# Mutations at the interface of a minibinder and phosphoheptose isomerase

The starting design is a helical minibinder of 63 residues, and it has no reliably defined position on its target, a bacterial phosphoheptose isomerase. Every structure and binding effect described here is a computed prediction, not a measurement.

Target sequence: MSDWNAWLDDYFKRFSPAFETDVYVKLKEFRELAINIRANGKKMMFAGNGASASISSHGAVDFTKQAKVRSMDFNEPNLITAFSNDYGYENWMARALECYADEGDAVVLTSVSGTSPNVVKAAEYARDHGLKIVTFSGKSPDNPLRGIGDINFWIGSFAYNVVEAVHMLWLTTVVDMVVGQAEYSVD

Starting binder sequence: GREELNELAEELAAIADEIIENGEASDLDAEEMKMHVKGARTAKSEADQAQIIRYLIHAIEYV

Computed backbone of the complex, before any changes:
Amino acid sequence: MSDWNAWLDDYFKRFSPAFETDVYVKLKEFRELAINIRANGKKMMFAGNGASASISSHGAVDFTKQAKVRSMDFNEPNLITAFSNDYGYENWMARALECYADEGDAVVLTSVSGTSPNVVKAAEYARDHGLKIVTFSGKSPDNPLRGIGDINFWIGSFAYNVVEAVHMLWLTTVVDMVVGQAEYSVD
Amino acid sequence: GREELNELAEELAAIADEIIENGEASDLDAEEMKMHVKGARTAKSEADQAQIIRYLIHAIEYV
């Protein structure tokens, strides 16, 4: 691979499906969900692993600060280690939802593969307890996370960084849709 | 319709198979093409099938 211009052209083309108009329906649905959560005095809870944990944490900040939708994540080290040690790593996110979720709340779950056991079990808990569920996944179209939410965002790429960037792109797009504009002061 | 999309999926599957057989795809590119072929064959709706087929076309183009 010695022609980096051709490589970059290929790399950036991998993002093009993220901008197709079939995603607009899901973006508008998530916007409406967020507005309804705010209007009803409820909250959104965000979770994911690795880069998806970072996307989740900052998504919660932006929804809270910019969009005025009460949002939180569970990325506190004491909670993660205590729940993982006591309940098993695959269960820690579901058990966090059990402790923090109220009727009418939503959960936003992000996983590149859509197969991570702790994320999938959190989605199953949310479904079984009547929470609203938004998912962000990638890779295989038949991944279990893609089929379980009320709103399922999927990008069919196996390029980890493309998937992660697109998830953040879609998430911050919805924040800006709730705000009503892309350019604003953070004060 | 679903019949036309099924035919397209099989044409694309044949192209993907040839690319893989000729050694023209990395292991990761081959896996991506295989998973999208499977997805296109098992999609539950016409809209979902069409979306998966667009990803399969992109995966083939990037090889």

Each mutant is built from the best design so far, called the incumbent, and is compared with it. Mutations always refer to the binder.

## Positions along binder helices 2 and 3

If Y62R is tested, it should come out about level with the starting design, which remains the incumbent. The new arginine on helix 3 lies against target Asp10 and Arg14. Any benefit from that contact may be offset by the nearby positive charge of Arg14, although the uncertain starting pose allows no comparison with the tyrosine.

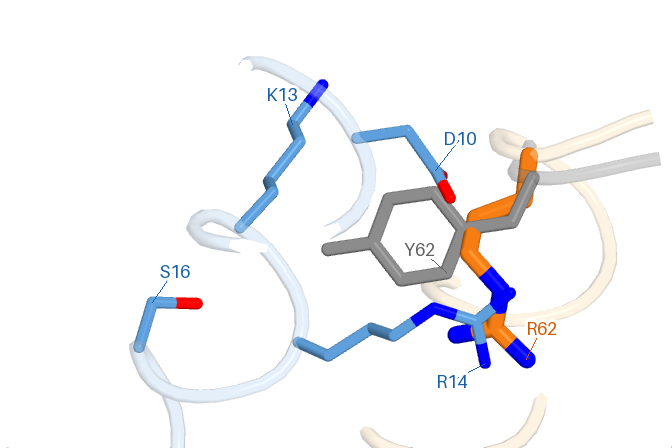
Y62R beside target Asp10, Lys13, Arg14 and Ser16, with the old side chain in gray, the new one in orange and target residues in blue. These views use one predicted model apiece and draw its polar contacts as dashes; the discussion ignores those that don't recur across predictions.

In silico, the affinity of the M35H mutant improves over the incumbent. The original methionine on helix 2 cannot be placed against the target with confidence, whereas the histidine hydrogen-bonds to target Ser140 and rests against both Ser140 and Phe158. A ring with polar nitrogens plausibly suits this pairing of a hydroxyl and an aromatic group. M35H is carried forward.

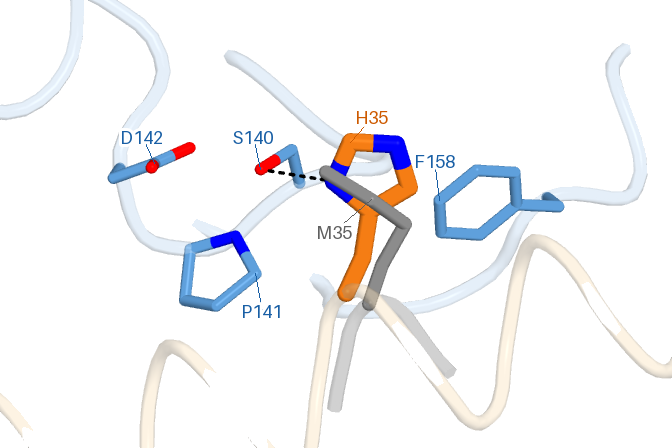
M35H with target Ser140, Pro141, Asp142 and Phe158.

In the Q51E mutant, the interaction with the target is predicted to strengthen. Binder Gln51 hydrogen-bonds to target Arg146 and lies against Trp154. Glutamate, nearly the same shape, keeps the tryptophan contact and forms salt bridges with both Lys26 and Arg146, which likely explains the gain. Elsewhere, binder Asp29 pairs with target Arg14, binder Glu32 hydrogen-bonds to the backbone of target Phe158, and binder Ile52 meets Arg146. This mutant becomes the incumbent.

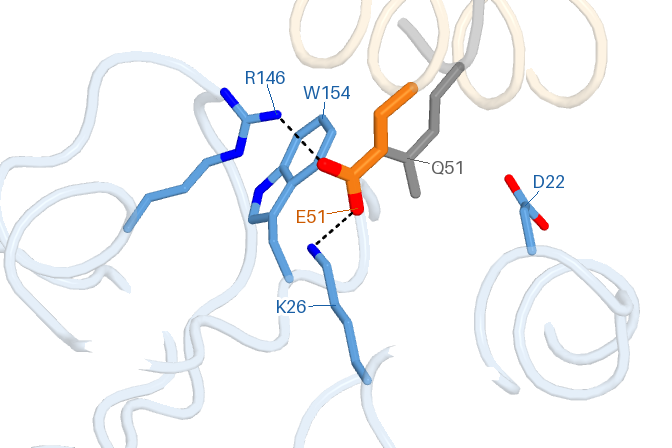
Q51E among target Asp22, Lys26, Arg146 and Trp154.

D29H on the target is a probable wash, and it is not adopted. Binder Asp29 forms a salt bridge with target Arg14, while histidine finds no lasting partner. Binder Arg54 also loses its bonds to target Pro17 and Glu20, and binder Val63 gains contact with target Asp10. The lost interactions appear to be either dispensable or compensated.

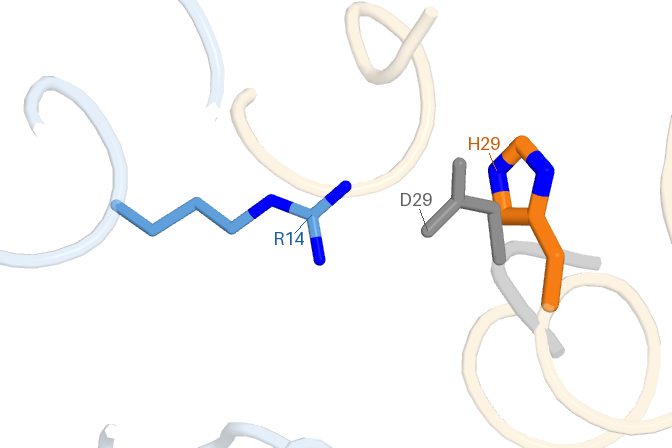
D29H and target Arg14.

## The surfaces around target Trp154 and Arg14

If H36Y/D48W is tested, it should fall far behind the incumbent. Binder His36 lies against target Trp154 and Gly156 and hydrogen-bonds to the Gly156 backbone, while binder Asp48 forms a salt bridge with target Arg146. With both replaced, the binder has no dependable pose. Added bulk and the lost negative charge are each plausible causes, but their effects cannot be separated.

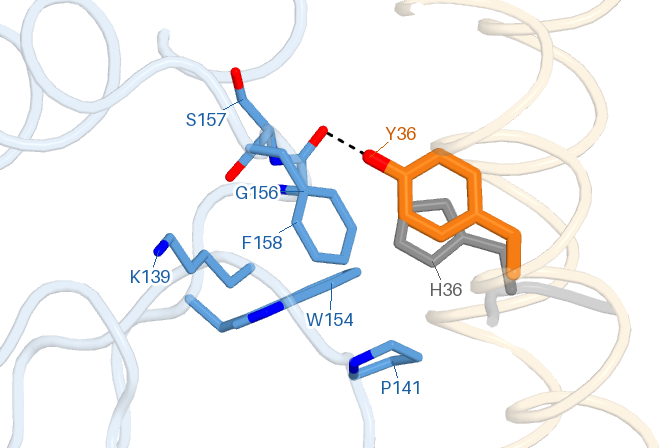
H36Y, from the H36Y/D48W mutant, near target Pro141, Trp154, Gly156 and Phe158.

The computed affinity of H36F/Y62R rises above that of the incumbent. Binder Phe36 gives up the histidine's backbone hydrogen bond but adds target Pro141 to its contacts with Trp154 and Gly156, a setting that should suit a nonpolar ring. Binder Arg62 reaches target Lys13 as well as Arg14, the tyrosine's only partner, despite the like charges. Binder Glu32 also gains a salt bridge to Arg14. Y62R alone was neutral, but in an earlier background, so the credit stays with the pair. Both are carried forward.

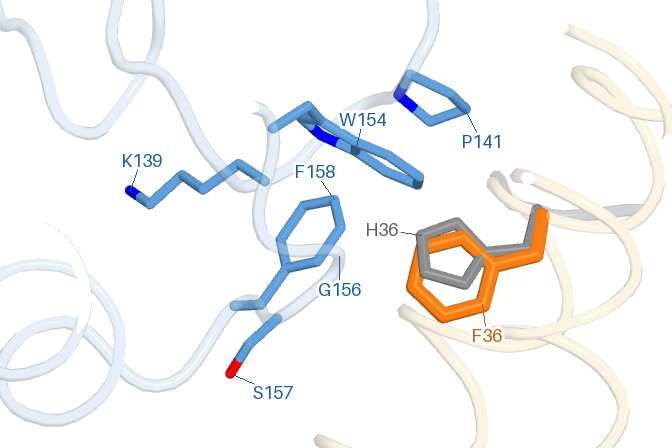
H36F, from the H36F/Y62R mutant, near target Pro141, Trp154, Gly156 and Phe158.

In the E32L/R62K mutant, the modelled interaction is greatly weakened, and the binder no longer settles in a clear position. Leucine cannot reproduce the salt bridge from binder Glu32 to target Arg14, or its hydrogen bond to the backbone of target Phe158. Lysine keeps the charge at binder position 62 but lacks arginine's broad, flat end. Either change could be responsible.

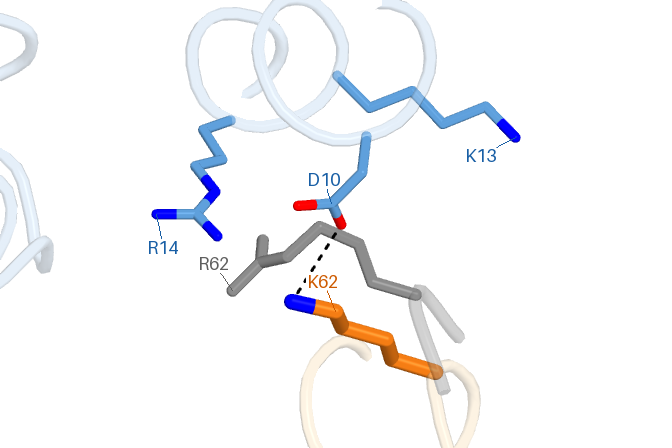
R62K, from the E32L/R62K mutant, with target Asp10, Lys13 and Arg14.

Y55Q on the target is a probable impairment, and a large one. Binder Tyr55 spans target Pro17, Trp154, Ile155 and Gly156 and hydrogen-bonds to the Trp154 backbone. Glutamine keeps that bond and adds another to Gly156, but stops packing against the glycine, and several contacts elsewhere lapse. The extra hydrogen bond apparently cannot replace the broad surface of an aromatic ring, so the tyrosine stays.

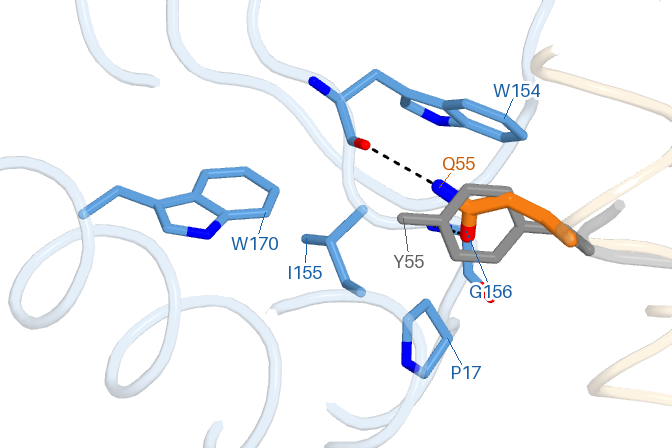
Y55Q with target Pro17, Trp154, Ile155, Gly156 and Trp170.

If F36M/E51W is tested, it should trail the incumbent by a wide margin. Methionine touches the same target residues as binder Phe36. Tryptophan at binder position 51 lies against target Glu20, Asp22 and Trp154 but forfeits the salt bridges to Lys26 and Arg146. Binder Asp29 and Glu32 also lose their bridges to target Arg14. The Q51E result makes the missing charge a likely contributor, though neither mutation is tested alone.

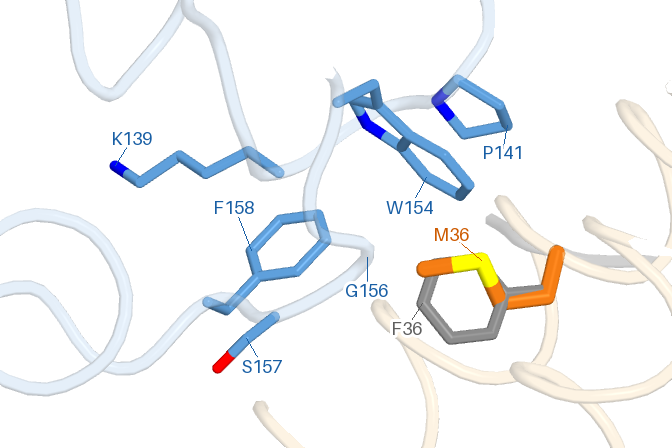
F36M, from the F36M/E51W mutant, near target Pro141, Trp154 and Gly156.

## The target loops at Pro141 and Phe158

In silico, the affinity of D29K/H35V is on par with the incumbent, which is retained. Reversing the charge at binder position 29 switches its salt bridge from target Arg14 to Asp10, so this mixed patch seems to accept either sign. Binder Val35 touches target Ser140 and Phe158, where the incumbent's histidine touches only Phe158. Binder Glu32 loses its salt bridge and its hydrogen bond without an evident net cost.

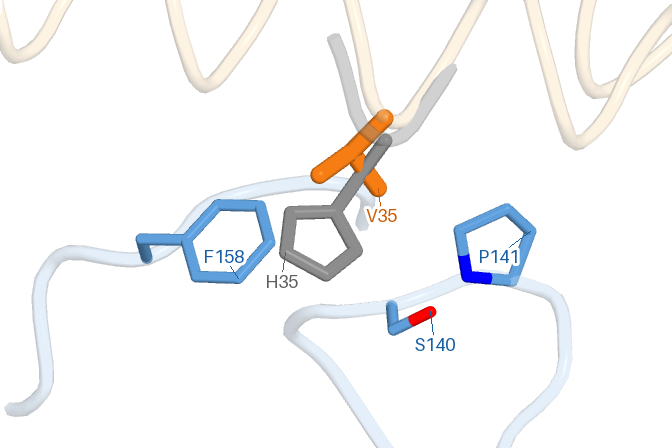
H35V, from the D29K/H35V mutant, with target Ser140, Pro141 and Phe158.

In the I52L mutant, the interaction is expected to weaken sharply. Both isomers lie against target Pro141 and Trp154, so the direct contacts do not explain the drop. Nearby, however, binder Phe36 leaves Pro141, and binder Asp48 and Glu51 lose their salt bridges to target Arg146 and Lys26, respectively. Isoleucine branches closer to the backbone than leucine, and that shape may let its neighbours seat properly.

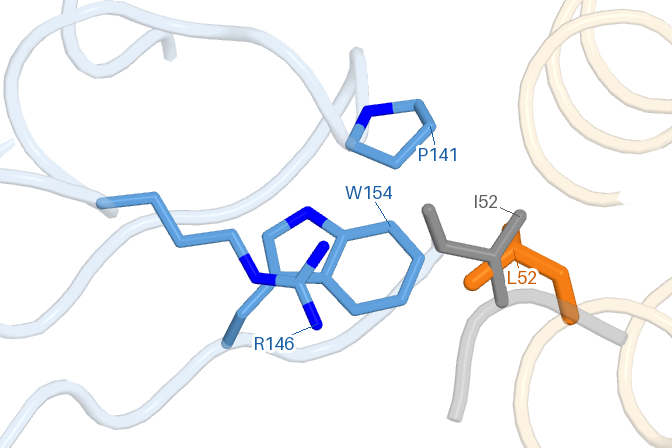
I52L beside target Pro141, Arg146 and Trp154.

H35V alone is a probable wash on the target and is not kept. Valine again adds target Ser140 to the histidine's contact with Phe158, and binder Phe36 now reaches Phe158 too. Against this, binder Asp29 and Glu32 lose their salt bridges to target Arg14. A compact nonpolar side chain thus seems adequate at binder position 35, suggesting that histidine's earlier advantage over methionine need not rest on hydrogen bonding.

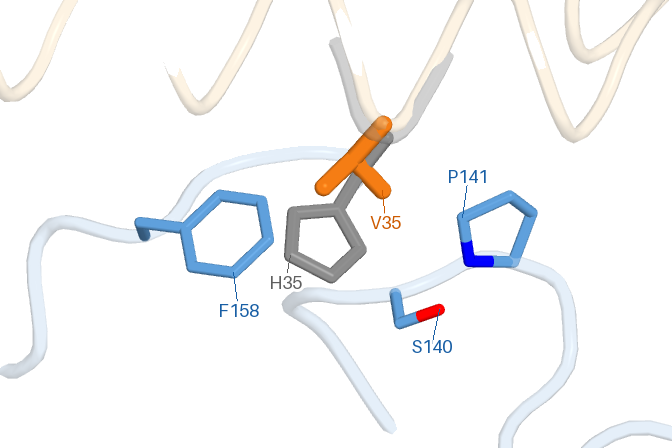
The single mutation H35V with target Ser140, Pro141 and Phe158.

If I52E/R62W is tested, it should come out far behind the incumbent. No trustworthy pose emerges. Glutamate puts a charge where binder Ile52 meets the rings of target Pro141 and Trp154, and tryptophan replaces the flexible arginine lying along target Lys13 and Arg14. Covering a charge with nonpolar surface is usually costly, but the bulky tryptophan may share the blame.

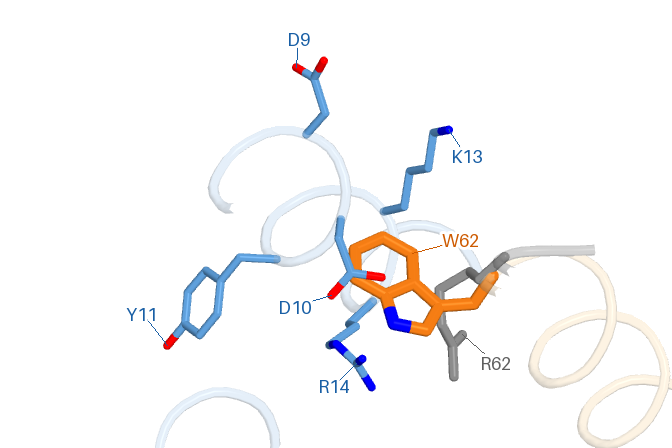
R62W, with the I52E/R62W mutant laid onto the incumbent's pose, near target Asp10, Lys13 and Arg14.

## Contacts with target Glu20, Phe158 and Arg146

The computed affinity of H58N declines steeply relative to the incumbent. Binder His58 rests against target Pro17 and Glu20 and hydrogen-bonds to Glu20, whereas the smaller asparagine makes no persistent contact. Binder Glu51 loses its bridge to target Lys26, and binder Arg54 its bonds to Pro17 and Glu20. Those Arg54 bonds also lapse in the neutral D29H mutant, so the histidine's own contacts are a likelier cause.

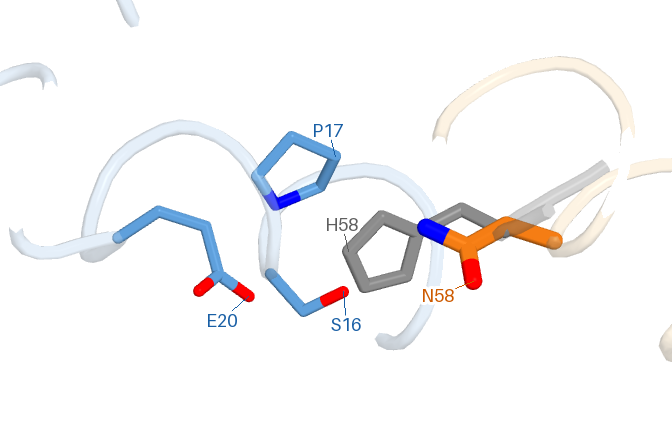
H58N with target Ser16, Pro17 and Glu20.

In the E31K/A59V mutant, the predicted interaction is strengthened, and both mutations join the incumbent. The contacts do not show why. Binder position 31 touches target Phe158 as either glutamate or lysine, and binder position 59 has no regular target partner before or after. A change in overall charge or in the binder's internal packing is possible, but neither mutation can be singled out.

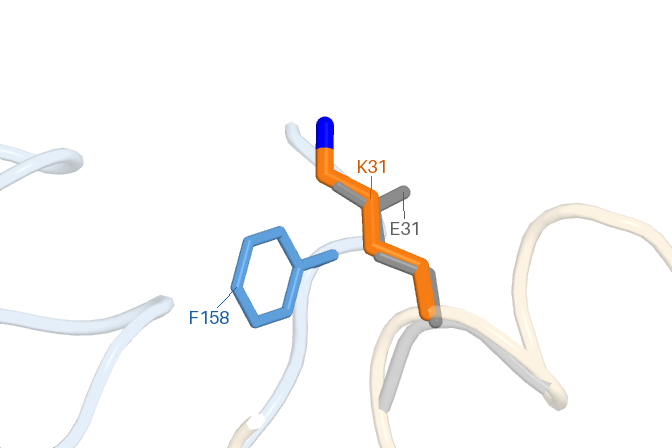
E31K, from the E31K/A59V mutant, beside target Phe158.

E32K on the target is a probable and severe impairment. Binder Glu32 lies against target Ser157 and Phe158 and hydrogen-bonds to the Phe158 backbone. Lysine retains only the packing against Phe158. Binder Leu28 also leaves that residue, and binder Asp29 loses its bridge to target Arg14. Because D29K/H35V tolerates loss of the same hydrogen bond, the damage may owe more to poor fit or to a positive charge near Arg14.

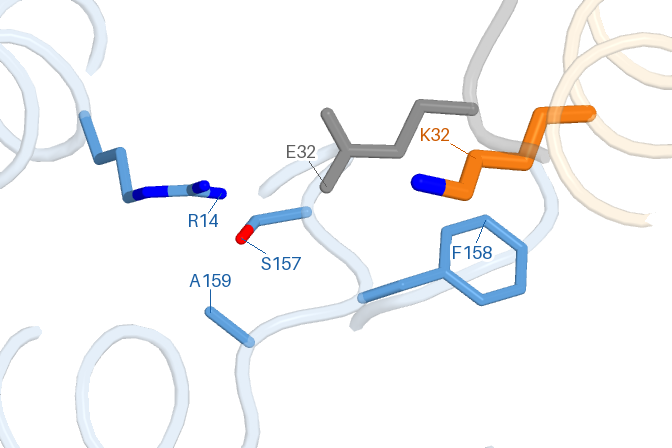
E32K with target Arg14, Ser157, Phe158 and Ala159.

If E51Q/I52L is tested, it should land far behind the incumbent. Binder Gln51 hydrogen-bonds to target Asp22 and Arg146 in place of the glutamate's salt bridges to Lys26 and Arg146. Binder Leu52 keeps target Pro141 and Trp154 but loses Arg146, and the hydrogen bond from binder Tyr55 shifts from the backbone of target Trp154 to that of Gly156. Both replacements were the poorer option in earlier single comparisons, so both probably contribute.

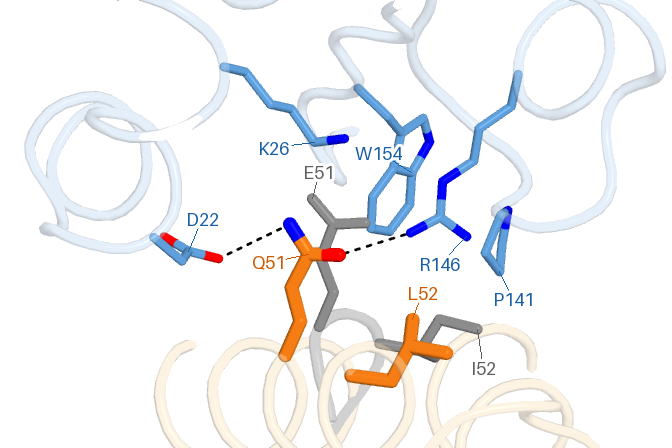
E51Q/I52L among target Asp22, Lys26, Pro141, Arg146 and Trp154.

## The interface as a whole

The best design overall is E31K/M35H/H36F/Q51E/A59V/Y62R. It is predicted to bind far better than the starting design, with a confidently modelled interface formed by helices 2 and 3.

Final binder sequence: GREELNELAEELAAIADEIIENGEASDLDAKEMKHFVKGARTAKSEADQAEIIRYLIHVIERV

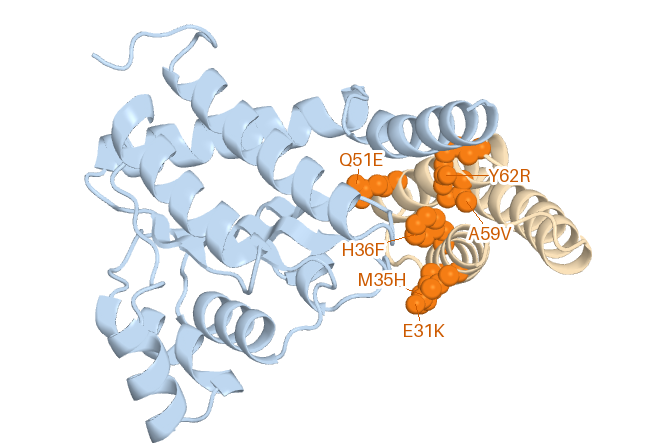
The final complex, with the target in pale blue, the binder in pale orange and the side chains that differ from the start as orange spheres.

The predictions favor a closely fitted, largely nonpolar centre around target Trp154. On the binder, this means tyrosine at position 55, isoleucine at 52 and phenylalanine at 36, although the last was gained only together with Arg62. Beside that centre, they favor glutamate at 51 to pair with target Lys26 and Arg146, with binder Asp48 also engaging Arg146. Histidine at 58 reaches target Pro17 and Glu20, and glutamate at 32 suits the target loop at Ser157 and Phe158.

Other binder positions appear more permissive. Position 35 accepts histidine or valine, and position 29 tolerates aspartate, histidine or, alongside Val35, lysine. Lys31 and Val59 are favored as a pair, for reasons that remain unclear.

The predictions disfavor replacing the binder's rings at 55 or 58 with amides, removing the negative charge at 32 or 51, and changing Ile52, even to leucine. They also count against the bulky combination of Tyr36 and Trp48. Against this target, they reward designs that keep the shape of the nonpolar centre and match the charges immediately around it.